The target is a GH18 domain-containing protein from Bacteroidota.

Target sequence: MFPDTFIALNPDKDYKPTSADSVQLYVTQLPSKPYHEIGILYISTKTNRYDAGVVNQNLAILKKVAAKHGADAIIRLDVTDFNIKGVAVSWE

Starting binder sequence: NFLVRLIYFILSQMEDAVHKGDPKEKFDKIDEKAEKVIEILEKKIEEKEEKGEDKEEVESEEKEARKLRHMRKTLKILYEEKMEKLKEENDNN

Co-folded model of the target and the binder:
Amino acid sequence: MFPDTFIALNPDKDYKPTSADSVQLYVTQLPSKPYHEIGILYISTKTNRYDAGVVNQNLAILKKVAAKHGADAIIRLDVTDFNIKGVAVSWE
Amino acid sequence: NFLVRLIYFILSQMEDAVHKGDPKEKFDKIDEKAEKVIEILEKKIEEKEEKGEDKEEVESEEKEARKLRHMRKTLKILYEEKMEKLKEENDNN
């Protein structure tokens, strides 16, 4: 479990976990189907390398955390030199 | 800023190609367009910096350009992952 990786937007609600492999990623677009935001995702990378291996490892972690909290997708995915951020969403 | 809006439009087309799993040739063409327009944006920012124009504006524009490059790199990684998954599905059939 990664402390400070997920900040719940609806802490009183329980969401059934989903599968990390099924979590869809959105960068510039928003999903076309109805959704609601369930949490804020954040990983500090301290040192950002833009090779596929490092980014893929961090994205896999983010997808696992999102799925544990019930996410169907991550929107506003933002990969910077020092962190990876996104908003976990669930389909309505 | 027209160039920033144009780059977001091109990046959105890249993202559409990721989600649809478009052929690599099509994705690479869109990616090439994004790179060229980003390079034009960066050159214009450098010209403003050389002229000693508003430092706050230049710094803000530089942050935006870095964000656009990060988005482009992220989309390229996501495309490769999508194509790998599609290949696995095809190999299982």

Every structure and every binding effect described here is a computer prediction, not a measurement, and only experiments could confirm any of it.

What happens if the starting binder takes three changes at once, S12R, E15N and H70Y? Binder S12 and E15 sit on helix 1. S12 hydrogen-bonds to target Q29 through both its backbone and its side chain. E15 lies against target Y26, V27, T28 and Q29, and its side chain hydrogen-bonds to T28 and to the backbone of V27, T28 and Q29. Binder H70, on helix 3, rests against target T80. The mutant is predicted to bind far worse, so the starting design remains the best design so far. The model finds no reliable placement for it, which leaves no new contacts to read. One likely factor is that asparagine lacks glutamate's negative charge, but three changes came together and none can be singled out.

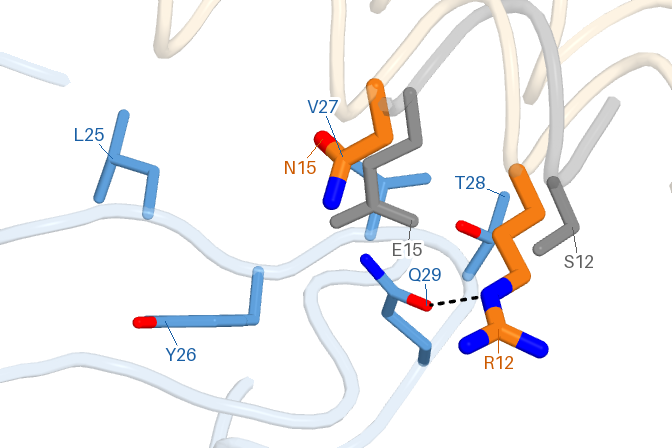
Close-up of S12R and E15N, with the old side chains in gray, the new ones in orange and target residues L25, Y26, V27, T28 and Q29 in blue. Here and below, any dashes link polar atoms that lie close in one sampled model; the discussion ignores those that don't recur across predictions.

What if E15 becomes arginine while a helix 3 leucine is trimmed, as E15R plus L75A? In the starting design, E15 makes the hydrogen bonds just described, and binder L75 sits against target V27. Predicted affinity falls sharply, and the starting design stays in place. Again the model cannot settle on a trustworthy pose. Arginine reverses the charge at position 15, and alanine offers V27 less nonpolar surface; either could plausibly hurt, and the pair does not say which does.

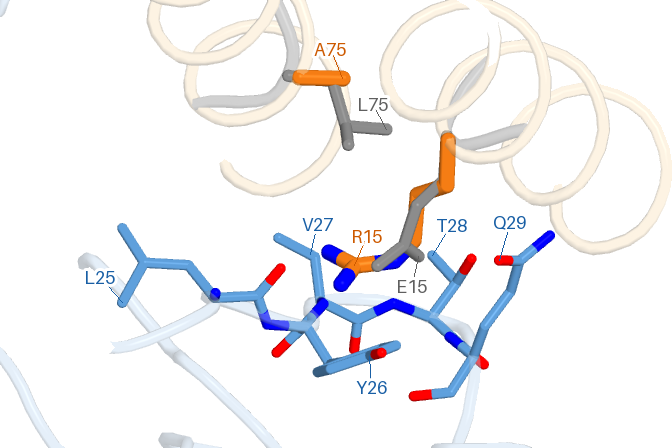
Close-up of E15R and L75A, laid onto the earlier design's pose, with target residues L25, Y26, V27, T28 and Q29.

Can a nonpolar side chain of similar length stand in for the glutamate? This mutant carries E15M along with L11V, also on helix 1. Binder L11 only grazes target T28, whereas E15 holds the whole stretch from Y26 to Q29. The mutant underperforms in silico by a wide margin, and the starting design is kept. No dependable binding pose emerges. Methionine cannot replace glutamate's charge or its side-chain hydrogen bonds, which is a reasonable suspicion for the loss, though L11V may contribute.

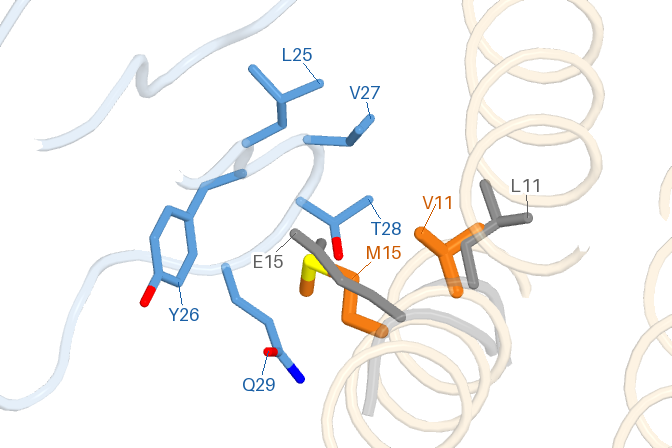
Close-up of E15M and L11V, laid onto the earlier design's pose, with target residues L25, Y26, V27, T28 and Q29.

What if the negative charge stays but the side chain gets shorter? The changes are E15D and H70Y. E15 bonds to the 27–29 stretch of the target, and H70 touches T80. This one, too, is predicted to bind much worse than the starting design, which carries on unchanged. The modelled complex is too uncertain to show what D15 or Y70 touches. Aspartate keeps the charge and is one carbon shorter, so charge alone does not seem to rescue this pair. The contacts cannot explain more.

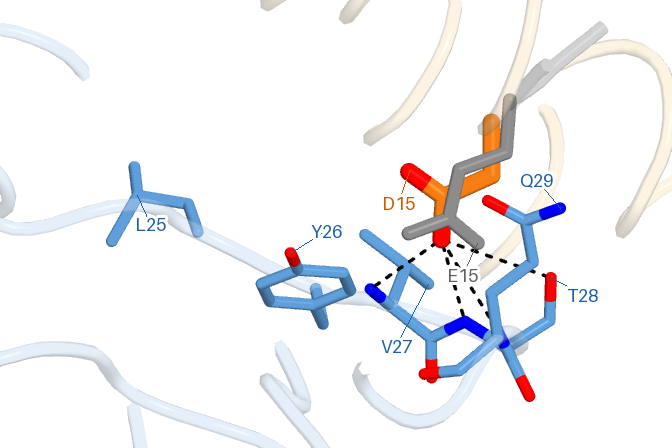
Close-up of E15D, with target residues L25, Y26, V27, T28 and Q29.

And if the length stays but the charge goes? Here E15Q is joined by I77Y on helix 3. E15 has its hydrogen bonds to the target's 27–29 stretch; binder I77 nestles against target A52 and V55. Predicted affinity drops steeply, and neither change is carried forward. With no believable pose, new contacts are unknown. Glutamine is polar but uncharged, and tyrosine is much bulkier than isoleucine beside small A52, so both changes are plausible culprits.

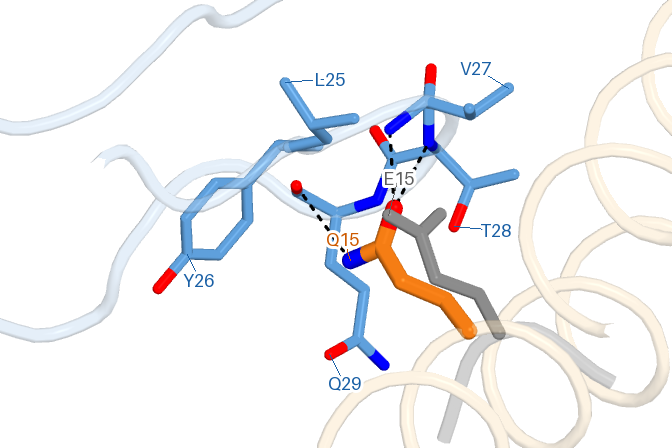
Close-up of E15Q, with target residues L25, Y26, V27, T28 and Q29.

What do two small polar changes on helix 1 do together, S12N and E15D? In the starting design S12 bonds to target Q29, and E15 grips Y26 through Q29. The mutant falls far behind the best design so far, which is still the starting one. This time there are contacts to read, and they lie elsewhere on the target: N12 hydrogen-bonds to N83 and K85, while D15 hydrogen-bonds to Y42 and N83 and rests against F82 and N83. The binder has moved to a different pose, giving up these residues' original contacts. Why it moves, the contacts do not reveal.

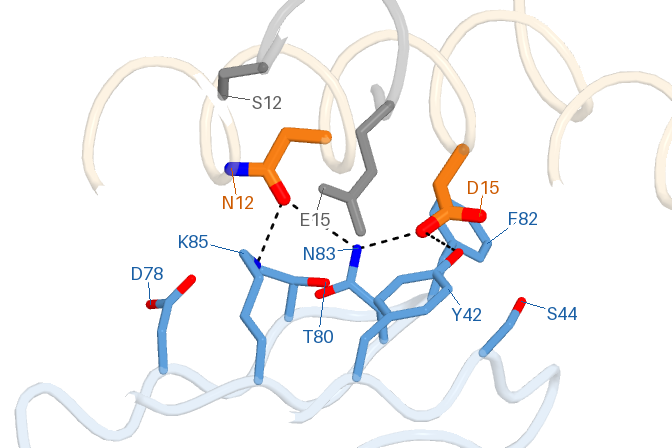
Close-up of S12N and E15D, with the old binder laid onto the new pose and target residues Y42, S44, D78, T80, F82, N83 and K85.

Would an aromatic ring suit position 15? The mutant combines E15F with K73I on helix 3. E15 hydrogen-bonds along the target's 27–29 stretch, and binder K73 lies against target Y50. In silico the mutant does far worse, and the starting design holds its place. The prediction gives no firm pose. Phenylalanine has neither the charge nor the hydrogen-bonding ability of glutamate's side chain, a likely handicap here; what K73I does by itself stays unknown.

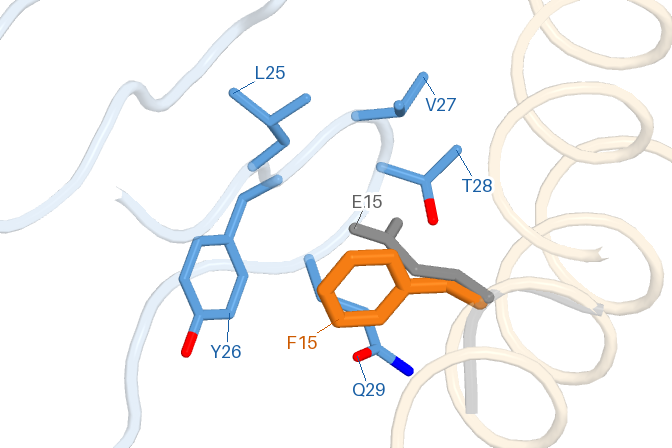
Close-up of E15F, laid onto the earlier design's pose, with target residues L25, Y26, V27, T28 and Q29.

What if three contact residues all shrink, through E15D, L75A and I77V? E15 holds the 26–29 stretch of the target, L75 touches V27, and I77 touches A52 and V55. The mutant is predicted to be a much weaker binder, and all three changes are dropped. Its placement on the target is not reliable. Each replacement is smaller than the original, so reduced contact is a fair guess, but the three effects cannot be separated.

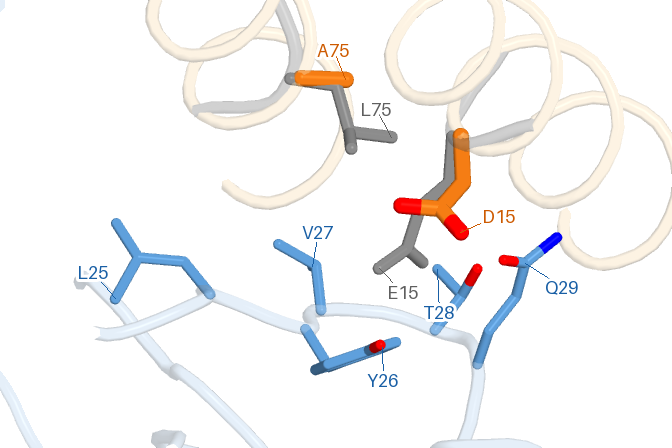
Close-up of E15D and L75A, laid onto the earlier design's pose, with target residues L25, Y26, V27, T28 and Q29.

How does E15D fare beside a phenylalanine, H70F? E15 provides the familiar hydrogen bonds to target V27, T28 and Q29, and H70 rests against T80. Predicted affinity again falls by a large amount, leaving the starting design as the reference. No confident contacts can be assigned to D15 or F70. Without them, the cause stays open: the result counts against this pair, not against either change alone.

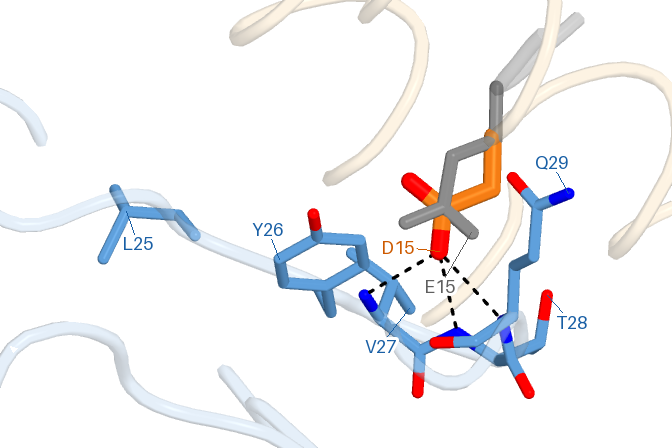
Close-up of E15D, with target residues L25, Y26, V27, T28 and Q29.

What if helix 3 gets two nonpolar replacements, H70F and K73L, while E15 is left alone? In the starting design H70 touches only target T80, and K73 lies against Y50. The mutant outperforms the starting design in silico and becomes the best design so far, so both changes are carried forward. The pose shifts. F70 now reaches Y50, V55, L77, V79 and I84 on the target, and L73 meets D51 and V55. Nearby, binder R66 forms a salt bridge with target D81, and K67 forms one with D78. The probable reason is that nonpolar side chains suit this largely nonpolar patch, though the two changes share the credit.

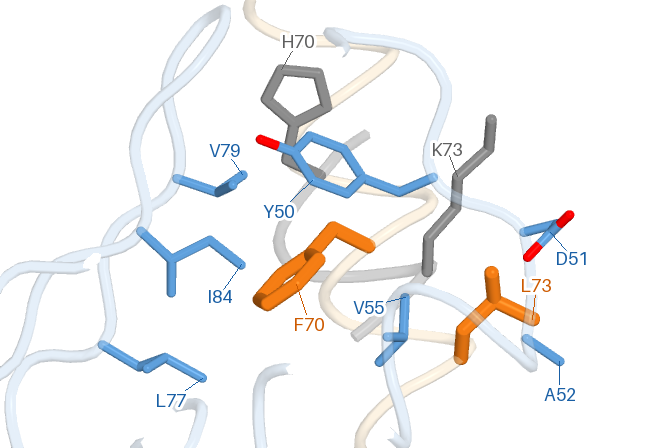
Close-up of H70F and K73L, with target residues Y50, D51, A52, V55, L77, V79 and I84.

With F70 and L73 in place, what do E15D and K82V do? E15 still hydrogen-bonds to T28 and to the backbone of V27, T28 and Q29, while K82, on helix 3, has no steady contact with the target. The mutant is predicted to bind far worse, and the F70/L73 design remains the best. Yet D15 keeps all those hydrogen bonds, and binder H19 adds one to the backbone of L25. Among the losses are the K67–D78 salt bridge and F70's contact with L77. Losing a charge pair may hurt, but the contacts do not account for so large a fall.

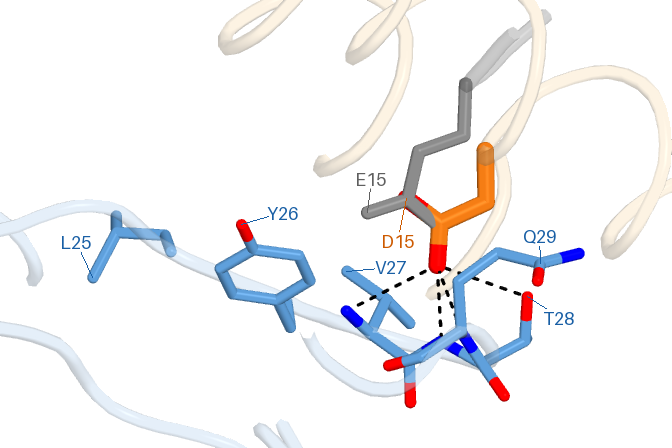
Close-up of E15D, with target residues L25, Y26, V27, T28 and Q29.

What if a nonpolar residue and a charged one trade character, as I77R and E81I? Both sit on helix 3. I77 now lies against target V55, N56 and L59, and binder E81 forms a salt bridge with target K63. The mutant underperforms in silico, by a clear but not extreme margin, and neither change is kept. R77 touches only A52, and I81 merely brushes N56 and L59, with the salt bridge gone. Arginine's charge probably suits this nonpolar spot poorly, and isoleucine cannot pair with K63.

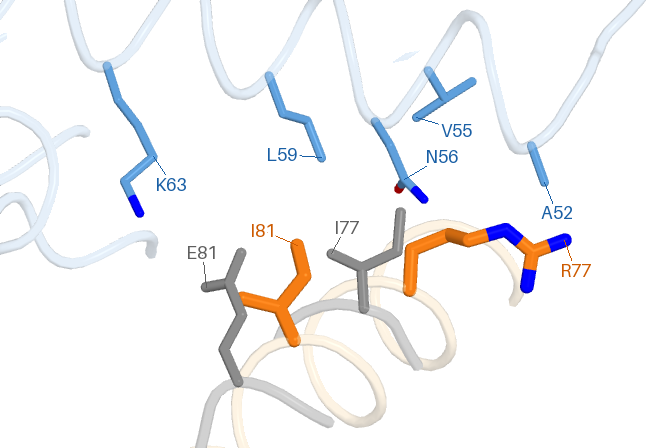
Close-up of I77R and E81I, with target residues A52, V55, N56, L59 and K63.

Does E15D behave differently when its partner is K44E, on helix 2? E15 makes its usual hydrogen bonds, and K44 has no steady contact with the target. Predicted affinity falls far below that of the F70/L73 design, which stays the best design so far. D15 still hydrogen-bonds to T28 and to the backbone of T28 and Q29, but no longer to that of V27. S12 loses a hydrogen bond to Q29, and F70 lets go of L77 and I84. These losses fit a weaker prediction, although what triggers them is unclear.

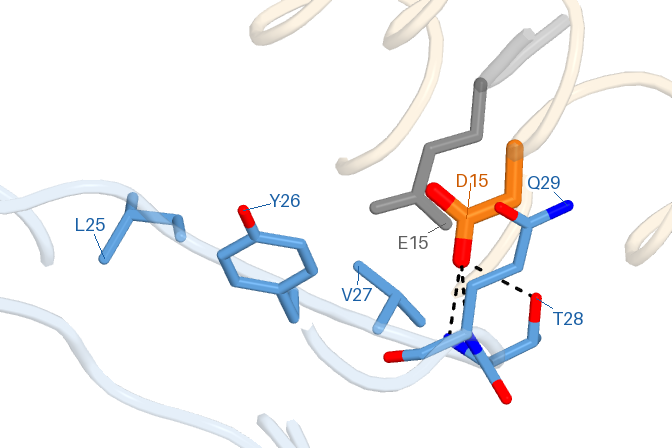
Close-up of E15D, with target residues L25, Y26, V27, T28 and Q29.

What about three changes that all lie away from the target: F9K on helix 1, D22S in a loop and K55P on helix 3? None of the old residues makes a steady contact with it. The mutant is predicted to bind about as well as the best design so far, which is therefore retained without these changes. The new residues make no steady contact either, the simplest likely reason that so little happens.

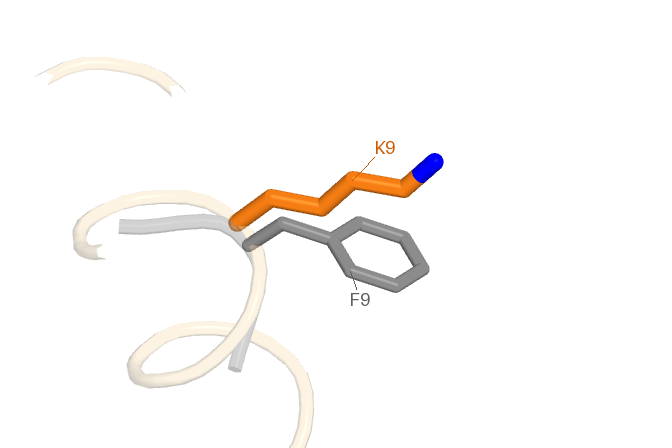
Close-up of F9K, with no target residue close enough to be drawn.

What if both helix 1 contact residues become aspartate, S12D and E15D, while helix 3 takes T74A? S12 bonds to target Q29 through backbone and side chain, E15 bonds to T28 and the 27–29 backbone, and T74 touches V27 and L59. This mutant surpasses the F70/L73 design in predicted affinity and becomes the new best, so all three changes join H70F and K73L. D12 hydrogen-bonds to T28 and rests against Q29; D15 keeps every contact E15 had. A74 still touches L59, which F70 and L78 now reach as well, and H19 hydrogen-bonds to the backbone of L25. Small, nonpolar alanine probably suits the spot beside L59, but the improvement belongs to the trio.

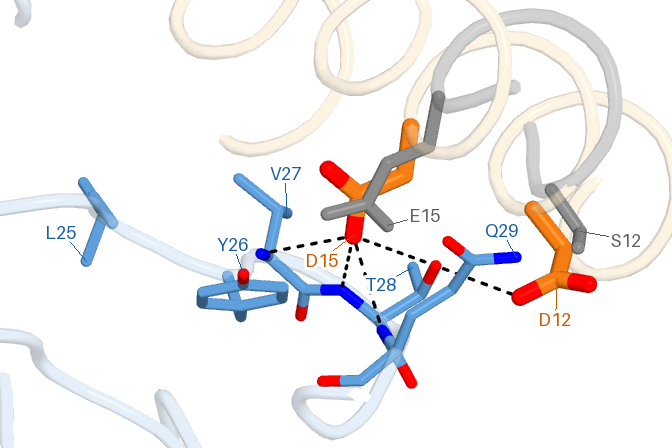
Close-up of S12D and E15D, with target residues L25, Y26, V27, T28 and Q29.

Can the ring at position 70 carry a hydroxyl? The changes are F70Y, K63M and E81V, all on helix 3. F70 lies among target Y50, V55, L59, V79 and I84; binder K63 only skims target D81; binder E81 pairs with target K63. The mutant is predicted to bind far worse, and the five-change design stays in front. Y70 hydrogen-bonds to D81 and to the backbone of Y50, but leaves V55, L59 and I84. V81 just skims target K63, and the K67–D78 salt bridge disappears. Tyrosine's polar hydroxyl probably favors the polar edge over the nonpolar patch, while the lost charge pairs may add to the damage.

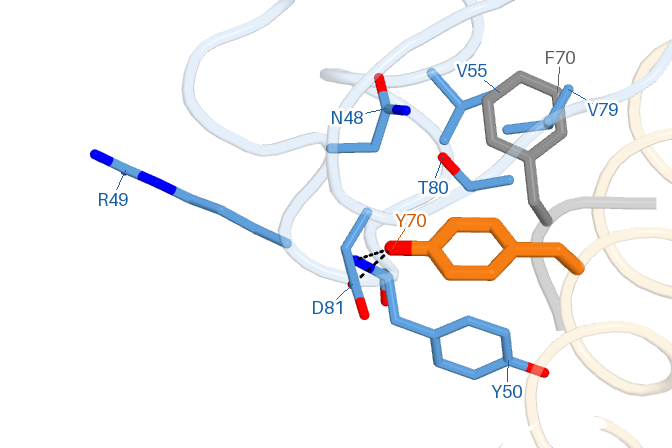
Close-up of F70Y, with target residues N48, R49, Y50, V55, V79, T80 and D81.

What if two lysine-or-glutamate positions off the interface are altered, E32K on helix 2 and K82V on helix 3? Neither old residue has a steady contact with the target. Even so, predicted affinity collapses relative to the best design so far, which is left as it is. The model no longer offers a credible pose. Direct contacts cannot explain this, and the pair does not show which change is responsible.

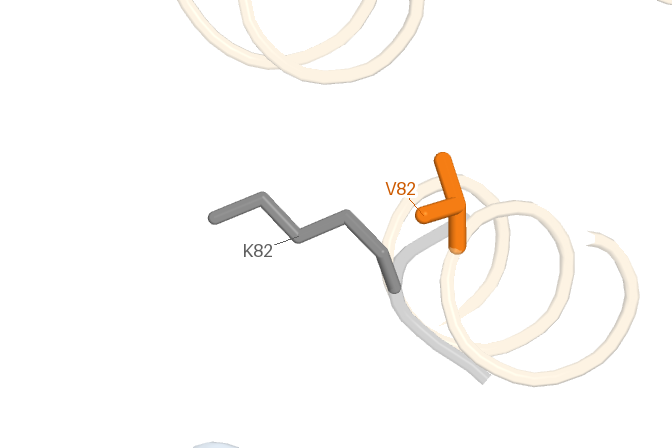
Close-up of K82V, laid onto the earlier design's pose, with no target residue close enough to be drawn.

And what if two other helix 3 residues facing away from the target change, R72F and E80S? Neither R72 nor E80 makes a steady contact with it. The mutant roughly ties with the best design so far in predicted binding, and the changes are not adopted. F72 and S80 make no steady contact either, which probably explains the small effect.

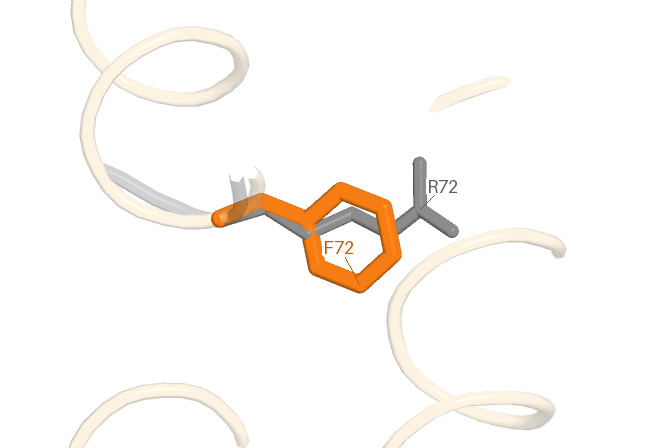
Close-up of R72F, with no target residue close enough to be drawn.

The overall best is therefore the design carrying S12D, E15D, H70F, K73L and T74A, which is predicted to bind far better than the starting binder.

Final binder sequence: NFLVRLIYFILDQMDDAVHKGDPKEKFDKIDEKAEKVIEILEKKIEEKEEKGEDKEEVESEEKEARKLRFMRLALKILYEEKMEKLKEENDNN

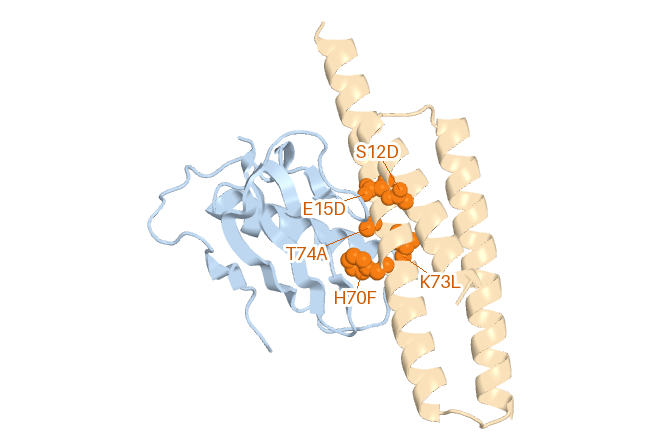
The whole final complex, with the target in pale blue, the binder in pale orange and the side chains that differ from the start as orange spheres.

So what does this target want from a binder? The predictions favor a nonpolar face on helix 3, flanked by charges, with an acidic grip from helix 1.

The center is position 70. Phenylalanine there reaches target Y50, V55, L59, V79 and I84. Histidine touches only T80 in the starting design, and every mutant with tyrosine does far worse, always alongside other changes. Phenylalanine is no guarantee, since it also fails beside E15D in the starting design. Leucine at 73 and alanine at 74 belong to the improved designs, while leucine at 75 and isoleucine at 77 are best left nonpolar and unaltered: every mutant that changes them loses ground, though never through one change alone.

On helix 1, position 15 calls for an acid that can hydrogen-bond to T28 and the backbone of V27, T28 and Q29. Asparagine, glutamine, arginine, methionine and phenylalanine all appear in mutants that fall far behind. Aspartate depends on its company: it fails in several combinations and succeeds only with S12D and T74A, on top of F70 and L73. Aspartate at 12 shares that success, while arginine and asparagine there appear only in mutants that do far worse.

Around the edge, opposite charges look worth keeping: binder R66 with target D81, K67 with D78, and E81 with K63. Both mutants that replace E81 with a nonpolar residue do worse, again with other changes present.

Finally, lack of contact does not make a position safe to change. Changes at 9, 22, 55, 72 and 80 leave the prediction about the same, yet both mutants with K82V drop sharply for reasons the contacts do not show. The predictions favor protecting the nonpolar center and the acidic grip, and testing changes singly where combinations leave the cause in doubt.